The site on preprotein translocase subunit SecG from Pasteurellaceae posed a mixed chemical problem. An extended N-terminal segment offered backbone groups for hydrogen bonding, while the adjoining helices presented aromatic and aliphatic side chains interspersed with charged ones. No binder described here was made or assayed; all structures and binding effects were computed.

Target sequence: MTETISVNHHTFQTLAIQSLRYCMGRRTFAVIDCVEFIREHWQDLTKHTKAIIIRDLDEALQSHEDDLRDNRGYCYLGDQCDYQKWKNLRKWINSQPSES

Starting binder sequence: GLRLLKVEVLRDRAKGILRLRTEFEVDGNRHRQDREVPLPPDASEVTVYVFVNPDGRFFLVITYIRDGEFRITSVFEAPAPQ

Predicted structure:
Amino acid sequence: MTETISVNHHTFQTLAIQSLRYCMGRRTFAVIDCVEFIREHWQDLTKHTKAIIIRDLDEALQSHEDDLRDNRGYCYLGDQCDYQKWKNLRKWINSQPSES
Amino acid sequence: GLRLLKVEVLRDRAKGILRLRTEFEVDGNRHRQDREVPLPPDASEVTVYVFVNPDGRFFLVITYIRDGEFRITSVFEAPAPQ
């Protein structure tokens, strides 16, 4: 049996930002999917959207590092492997051409 | 340029797929594509988004929940050159 799935015509910029915010601190598969999605579509994002993503990543990475420094039992971005995936994404963004 | 005419998405839970049917127009020529994309049968909150960007690439984004975890993937659709 098949069922019809509704197709949404939401803006790509909103989807990208919301996906990032939802996936931060989630489990590994959500992190992998989100990182891959942002990398694949970086050139499809506006300058404004890129700035929001960079800010959100920097804030999340700092929060995780603060949790580590304070010896908390749970860190903002999950385990070290997931934290490293987000950190690697942030480093990759630095290697991309800037829009000037 | 590319003009998207129709997108139809059908889920076959027994087969664990989404069937994607697109019709689009490139410079007055109509094209039709049928594609199957894997989708876990236990996926919930399945949503499909359609985008055409300024460089003429056409793609779909699929989101869903599985085991309480948000999933996102892209399915790229390129028009045939004329």

In the starting model, binder strands 1 and 4 ran along the target's N-terminal segment, and strands 5 and 6 lay against its helices. Each round was compared with the parent, the best design up to that point.

## Round 1

Predicted affinity for the target increased following Leu10Thr + Val46Ile + Val50Pro, and this variant became the parent. The larger Ile46 packed against target Ile5, which valine had only grazed, while Thr10 largely gave up leucine's contact with target Thr4. Pro50, lacking an amide hydrogen, lost the backbone hydrogen bond to target Asn8 but touched His9 as well as Val7. Binder Val48 gained a backbone bond to target Ser6, and binder Phe59 reached target Asp44. No single substitution could be credited.

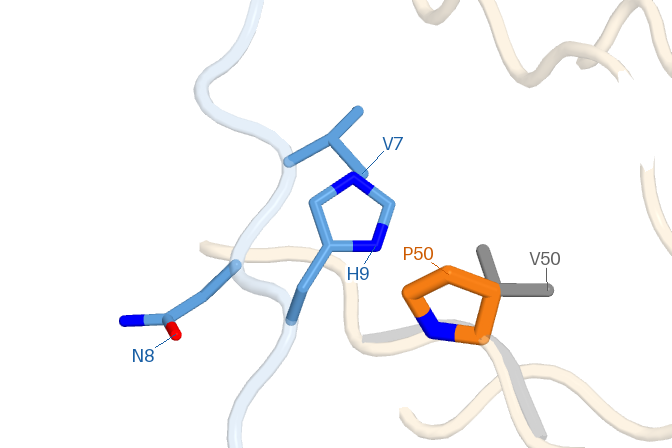
Val50Pro beside target Val7, Asn8 and His9, with the old side chain in gray, the new one in orange and target residues in blue. Only one of the repeated predictions is pictured each time, with dashes for its possible hydrogen bonds; the discussion ignores those that don't recur across predictions.

## Round 2

Modelled engagement of the target by the Tyr49Asn + Arg71Asn variant waned sharply, and the parent was kept. Asn49 retained target Leu15 but lost tyrosine's contacts with Asn8 and His10. Arg71 had rested on target Phe29 and formed a salt bridge with Asp33, whereas the short, neutral asparagine scarcely reached either. Backbone bonds from binder Val48 to target Ser6 and from binder Ile72 to target Asp33 also disappeared.

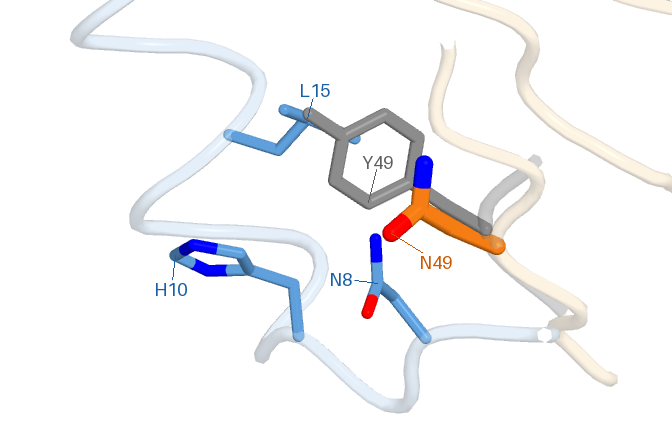
Tyr49Asn with target Asn8, His10 and Leu15.

## Round 3

On this prediction, Arg11Leu would make binding about the same, so the parent stood. Leucine gave up the salt bridge to target Glu3 but preserved the backbone bond to it and the packing against Glu3 and Ile5. The charge pair therefore appeared dispensable.

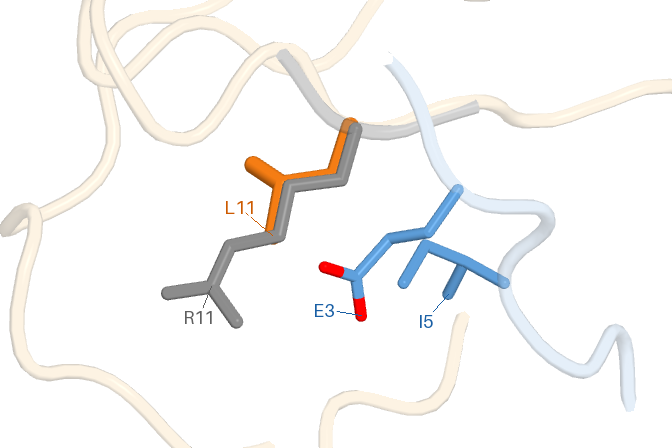
Arg11Leu with target Glu3 and Ile5.

## Round 4

Val9Tyr + Gly68Asp destabilized the predicted complex and was not carried forward. Val9 had paired its backbone with target Ile5 and packed against Ile5 and Val7. Tyr9 still touched Ile5 but bonded to the target Glu3 backbone instead, and binder Arg11 lost its own backbone bond there. The bulky ring may have disturbed the strand pairing, although Asp68, which like glycine made no stable target contact, could also have contributed.

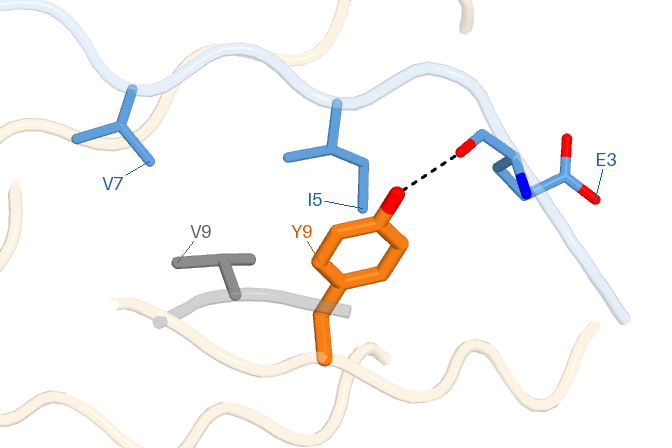
Val9Tyr with target Glu3, Ile5 and Val7.

## Round 5

Computed affinity decreased following Phe59Tyr, leaving the parent in place. The ring still lay against target Phe12 and His41 but no longer touched Asp44. Because the residues differ only by a hydroxyl, that group was probably poorly accommodated, through either crowding or the cost of burying it.

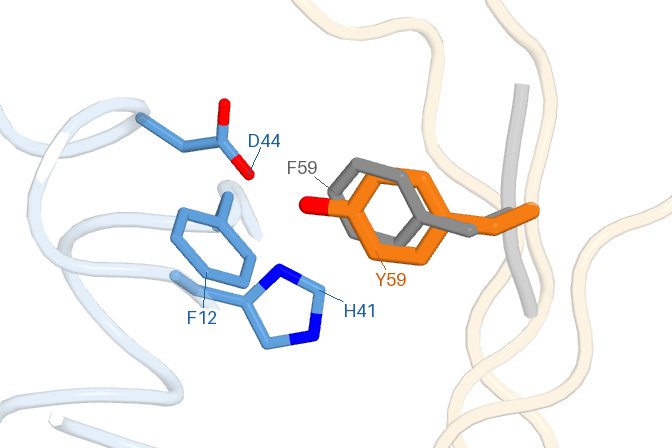
Phe59Tyr with target Phe12, His41 and Asp44.

## Round 6

Predicted engagement by the Phe51Ile variant waned, and the substitution was dropped. Phenylalanine had spanned target Thr11, Phe12 and Leu15, whereas isoleucine reached only Phe12. Hydrophobicity alone seemed insufficient without the breadth of the ring.

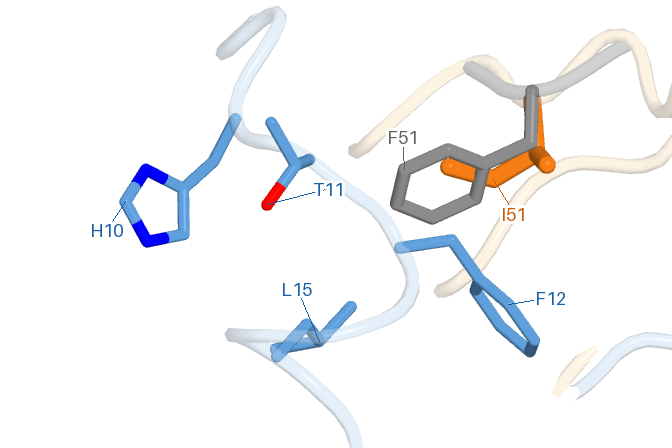
Phe51Ile with target His10, Thr11, Phe12 and Leu15.

## Round 7

On this prediction, Arg11Trp + Leu18Gln + Phe51Tyr would make binding much weaker, and the parent was retained. Trp11 lost all of arginine's steady contacts with target Glu3 and Ile5, and Gln18 lost a marginal one with Ile5. Tyr51 kept target Phe12 but exchanged Thr11 and Leu15 for Val7 and His9, hydrogen bonding to the latter. The binder shifted on the target, and its Val9 parted from target Ile5. Loss of pairing along strand 1 plausibly explained the result, but it could not be traced to one substitution.

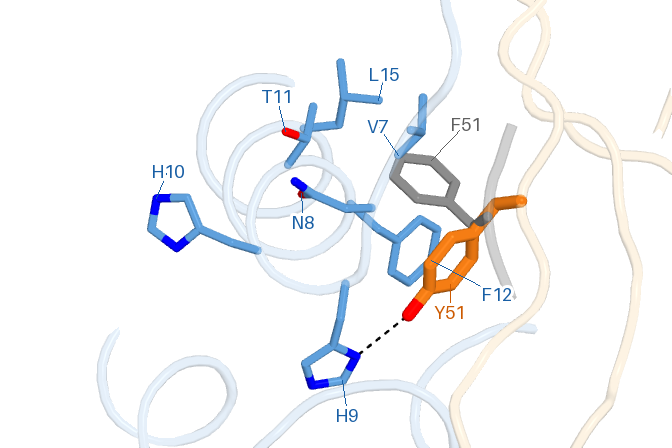
Phe51Tyr with target Val7 through Phe12, and Leu15.

## Round 8

Glu69Tyr + Ser74Thr greatly destabilized the modelled complex and was discarded. Glu69 had accepted hydrogen bonds from the backbone of target Phe29 and Ala30, near the start of a helix, where free amide groups suit a carboxylate. Tyr69 still touched target Arg27 and Phe29 but lacked those bonds, and binder Arg71 also left Phe29. Thr74 reproduced serine's hydrogen bond and packing with target His41, making position 69 the likelier, though unproven, cause.

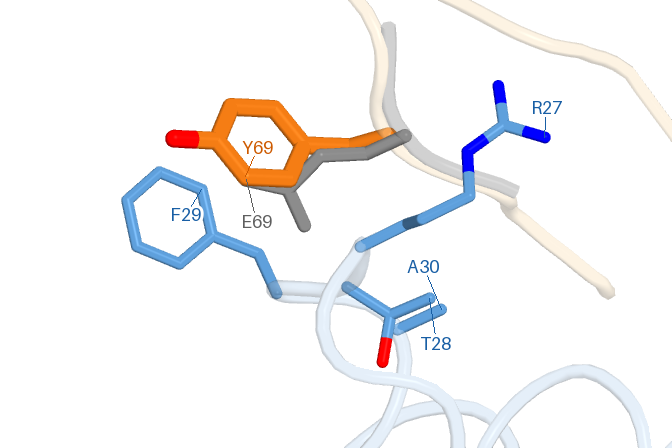
Glu69Tyr with target Arg27, Thr28, Phe29 and Ala30.

## Round 9

Predicted affinity was roughly maintained following Tyr49Leu, which did not replace the parent. Leucine kept target Asn8 and His10 but lost Leu15. Other contacts were redistributed: binder Phe51 left target Thr11 and Leu15, while binder Ile72 picked up Leu15 and binder Val61 reached target Phe12. These changes may have offset one another, and an aromatic ring did not appear essential at position 49.

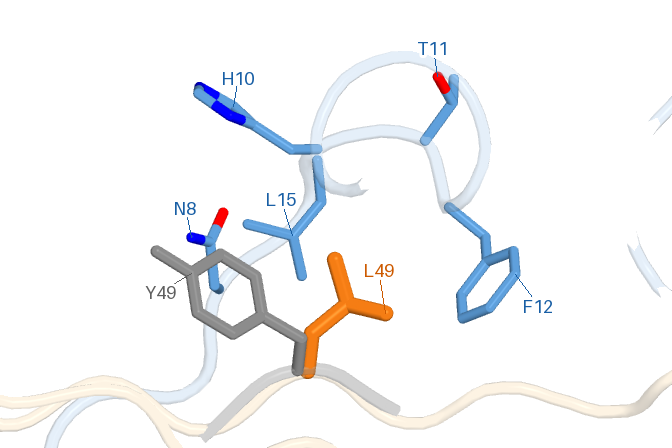
Tyr49Leu with target Asn8, His10, Thr11, Phe12 and Leu15.

## Round 10

Computed engagement by the Phe59Tyr + Gly68Asp variant waned steeply, so neither substitution was kept. Tyr59 again lost target Asp44, and Asp68 found no lasting partner on the target. The decline exceeded that of Phe59Tyr alone, implying a cost from Asp68 that the contacts did not explain. The binder loop may need a backbone conformation that glycine adopts more easily.

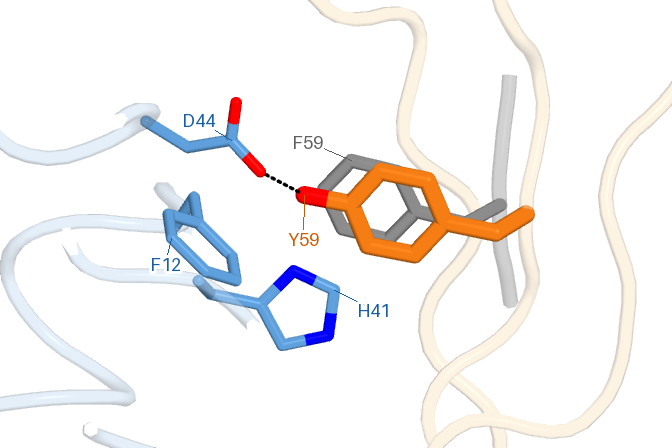
Phe59Tyr in the paired variant, with target Phe12, His41 and Asp44.

## Round 11

On this prediction, Thr10Glu + Arg35Val + Ile72Leu would make binding far weaker, and the parent remained. Glu10 brushed target Thr2 in place of Glu3 through Ile5, and position 35 had no steady target contact before or after. Leu72 preserved isoleucine's backbone bond to target Asp33 and its packing against Asp33 and Phe37. Binder Val7 lost target Val7, and binder Phe59 lost target Asp44, but these modest changes did not account for so large a decline.

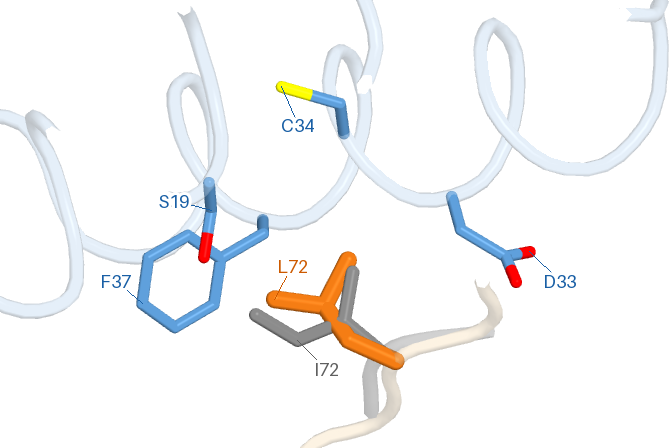
Ile72Leu with target Ser19, Asp33, Cys34 and Phe37.

## Round 12

Pro50Val + Phe70Ser severely destabilized the predicted complex and was set aside. The binder could no longer be placed reliably. In the parent, Pro50 had contacted target Val7 and His9, and Phe70 had covered target Tyr22 and Cys23. Since the starting design had docked with Val50, removal of the Phe70 ring was the more plausible cause, although it was not examined alone.

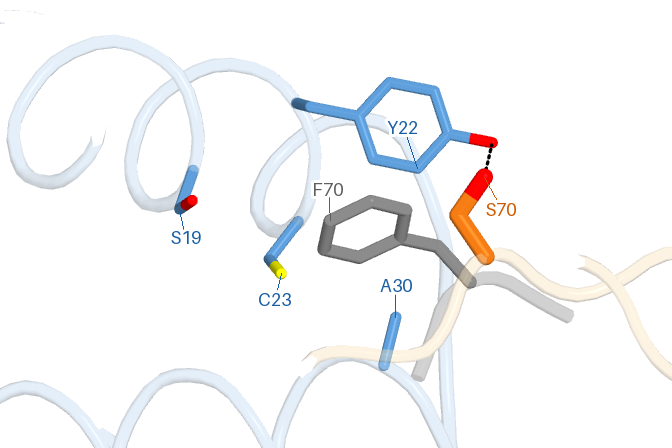
Phe70Ser with target Ser19, Tyr22, Cys23 and Ala30.

## Round 13

Modelled affinity decreased greatly following Glu69Asp + Ile72Lys, and the parent was kept. The shorter Asp69 formed a salt bridge with target Arg27 but lost the bonds to the Phe29 and Ala30 backbone. Lys72 touched target Ser19 and Phe37 while giving up its backbone bond and packing with Asp33, and binder Phe70 lost target Cys23. Both reduced reach at position 69 and a charge on a nonpolar surface at position 72 could have contributed.

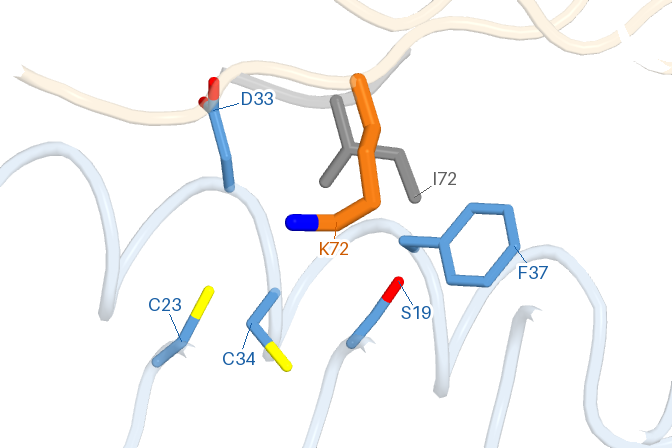
Ile72Lys with target Ser19, Cys23, Asp33, Cys34 and Phe37.

## Round 14

Predicted engagement by the Phe51Asn + Ser74Lys variant waned drastically, and it was rejected. No dependable binding arrangement emerged, so new contacts could not be assigned. Asparagine was presumably a poor replacement for the ring against target Thr11, Phe12 and Leu15, and lysine may have been too long for the position from which serine had bonded to target His41.

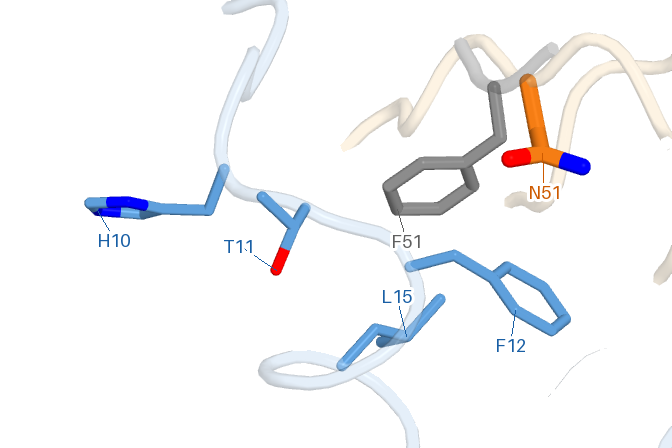
Phe51Asn with target His10, Thr11, Phe12 and Leu15.

## Round 15

On this prediction, Val48Trp would make binding weaker, so valine was retained. Val48 had paired its backbone with target Ser6 and Asn8. Trp48 kept the Asn8 pairing, packed along Ile5, Ser6 and Val7, and bonded to the Ile5 and Ser6 backbone, but the backbone-to-backbone link with Ser6 was gone. Binder Val7 and Val9 both lost target Val7, and binder Pro50 lost target His9. The indole apparently gained its contacts at the expense of better ones.

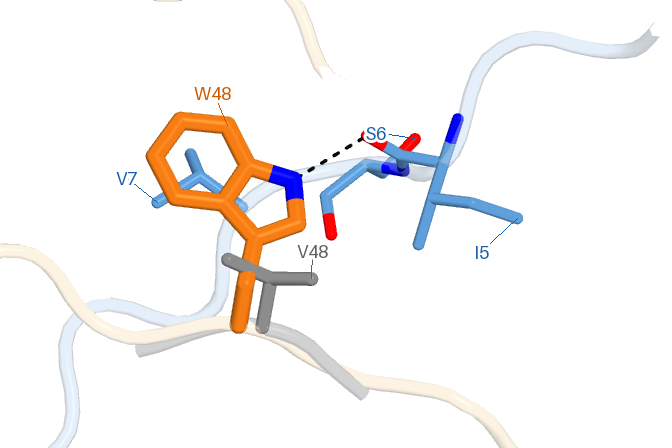
Val48Trp with target Ile5, Ser6 and Val7.

## Round 16

Glu77Ile stabilized the predicted complex, and this variant became the parent. Neither residue contacted the target consistently, so the interface offered no direct explanation. The β-branched isoleucine may have steadied binder strand 6, or removing a negative charge may have eased repulsion from acidic target residues such as Glu40.

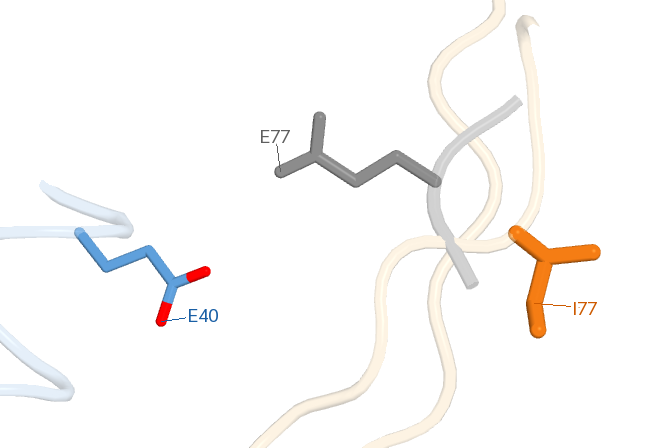
Glu77Ile with target Glu40.

## Round 17

Computed affinity increased following Thr63Leu + Pro81Asn, and both were carried forward. Leu63, like threonine, only grazed target Leu15, and position 81 had no stable target contact in either form. Binder Tyr49 gained target His9 and binder Glu69 gained a bond to the target Ala30 backbone, while binder Pro50 and Phe70 lost target His9 and Ser19, respectively. These indirect changes neither clearly explained the gain nor separated the substitutions.

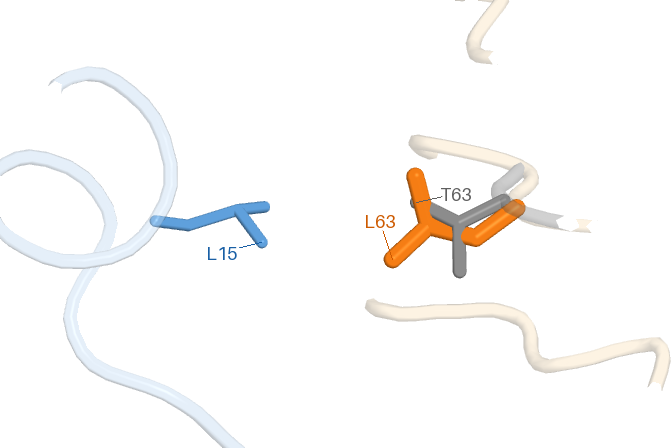
Thr63Leu with target Leu15.

## The resulting design

The best design carried Leu10Thr + Val46Ile + Val50Pro + Thr63Leu + Glu77Ile + Pro81Asn. It was predicted to bind far better than the starting design, with a confidently modelled interface.

Final binder sequence: GLRLLKVEVTRDRAKGILRLRTEFEVDGNRHRQDREVPLPPDASEITVYPFVNPDGRFFLVILYIRDGEFRITSVFIAPANQ

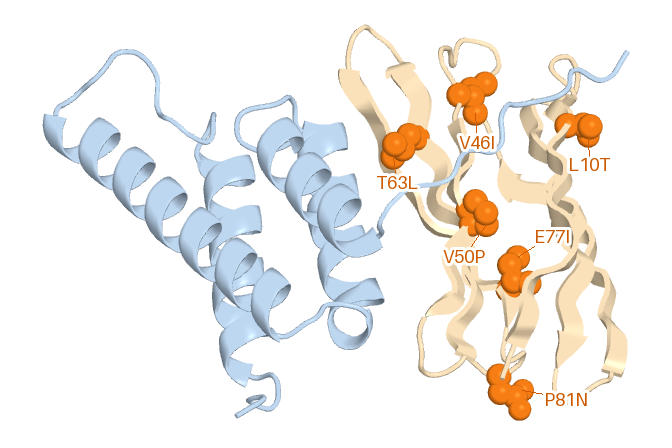
The whole final complex, with the target in pale blue, the binder in pale orange and side chains that differ from the start as orange spheres.

Along the target's N-terminal segment, the predictions favored intact backbone pairing through binder positions 9, 11 and 48, with compact valines at 9 and 48. Ile46 and Pro50 added packing there as part of a favorable combination. Positions 11 and 49 each tolerated leucine.

Against the helices, the predictions favored phenylalanine at binder positions 51 and 59, both touching target Phe12. Combined substitutions suggested, less directly, keeping Phe70 against target Tyr22, Ile72 against target Phe37, Arg71 paired with target Asp33, a small hydroxyl side chain at 74 for target His41, and a glutamate at 69 long enough to reach the target backbone at Ala30. At the margins, they favored Gly68, Ile77, and Leu63 together with Asn81.

The changes to avoid, on these predictions, were bulky aromatics at binder position 48 and probably 9, a smaller side chain at 51, a hydroxyl on the ring at 59, and combinations that put polar or charged residues on the hydrophobic contacts at 51, 70 and 72.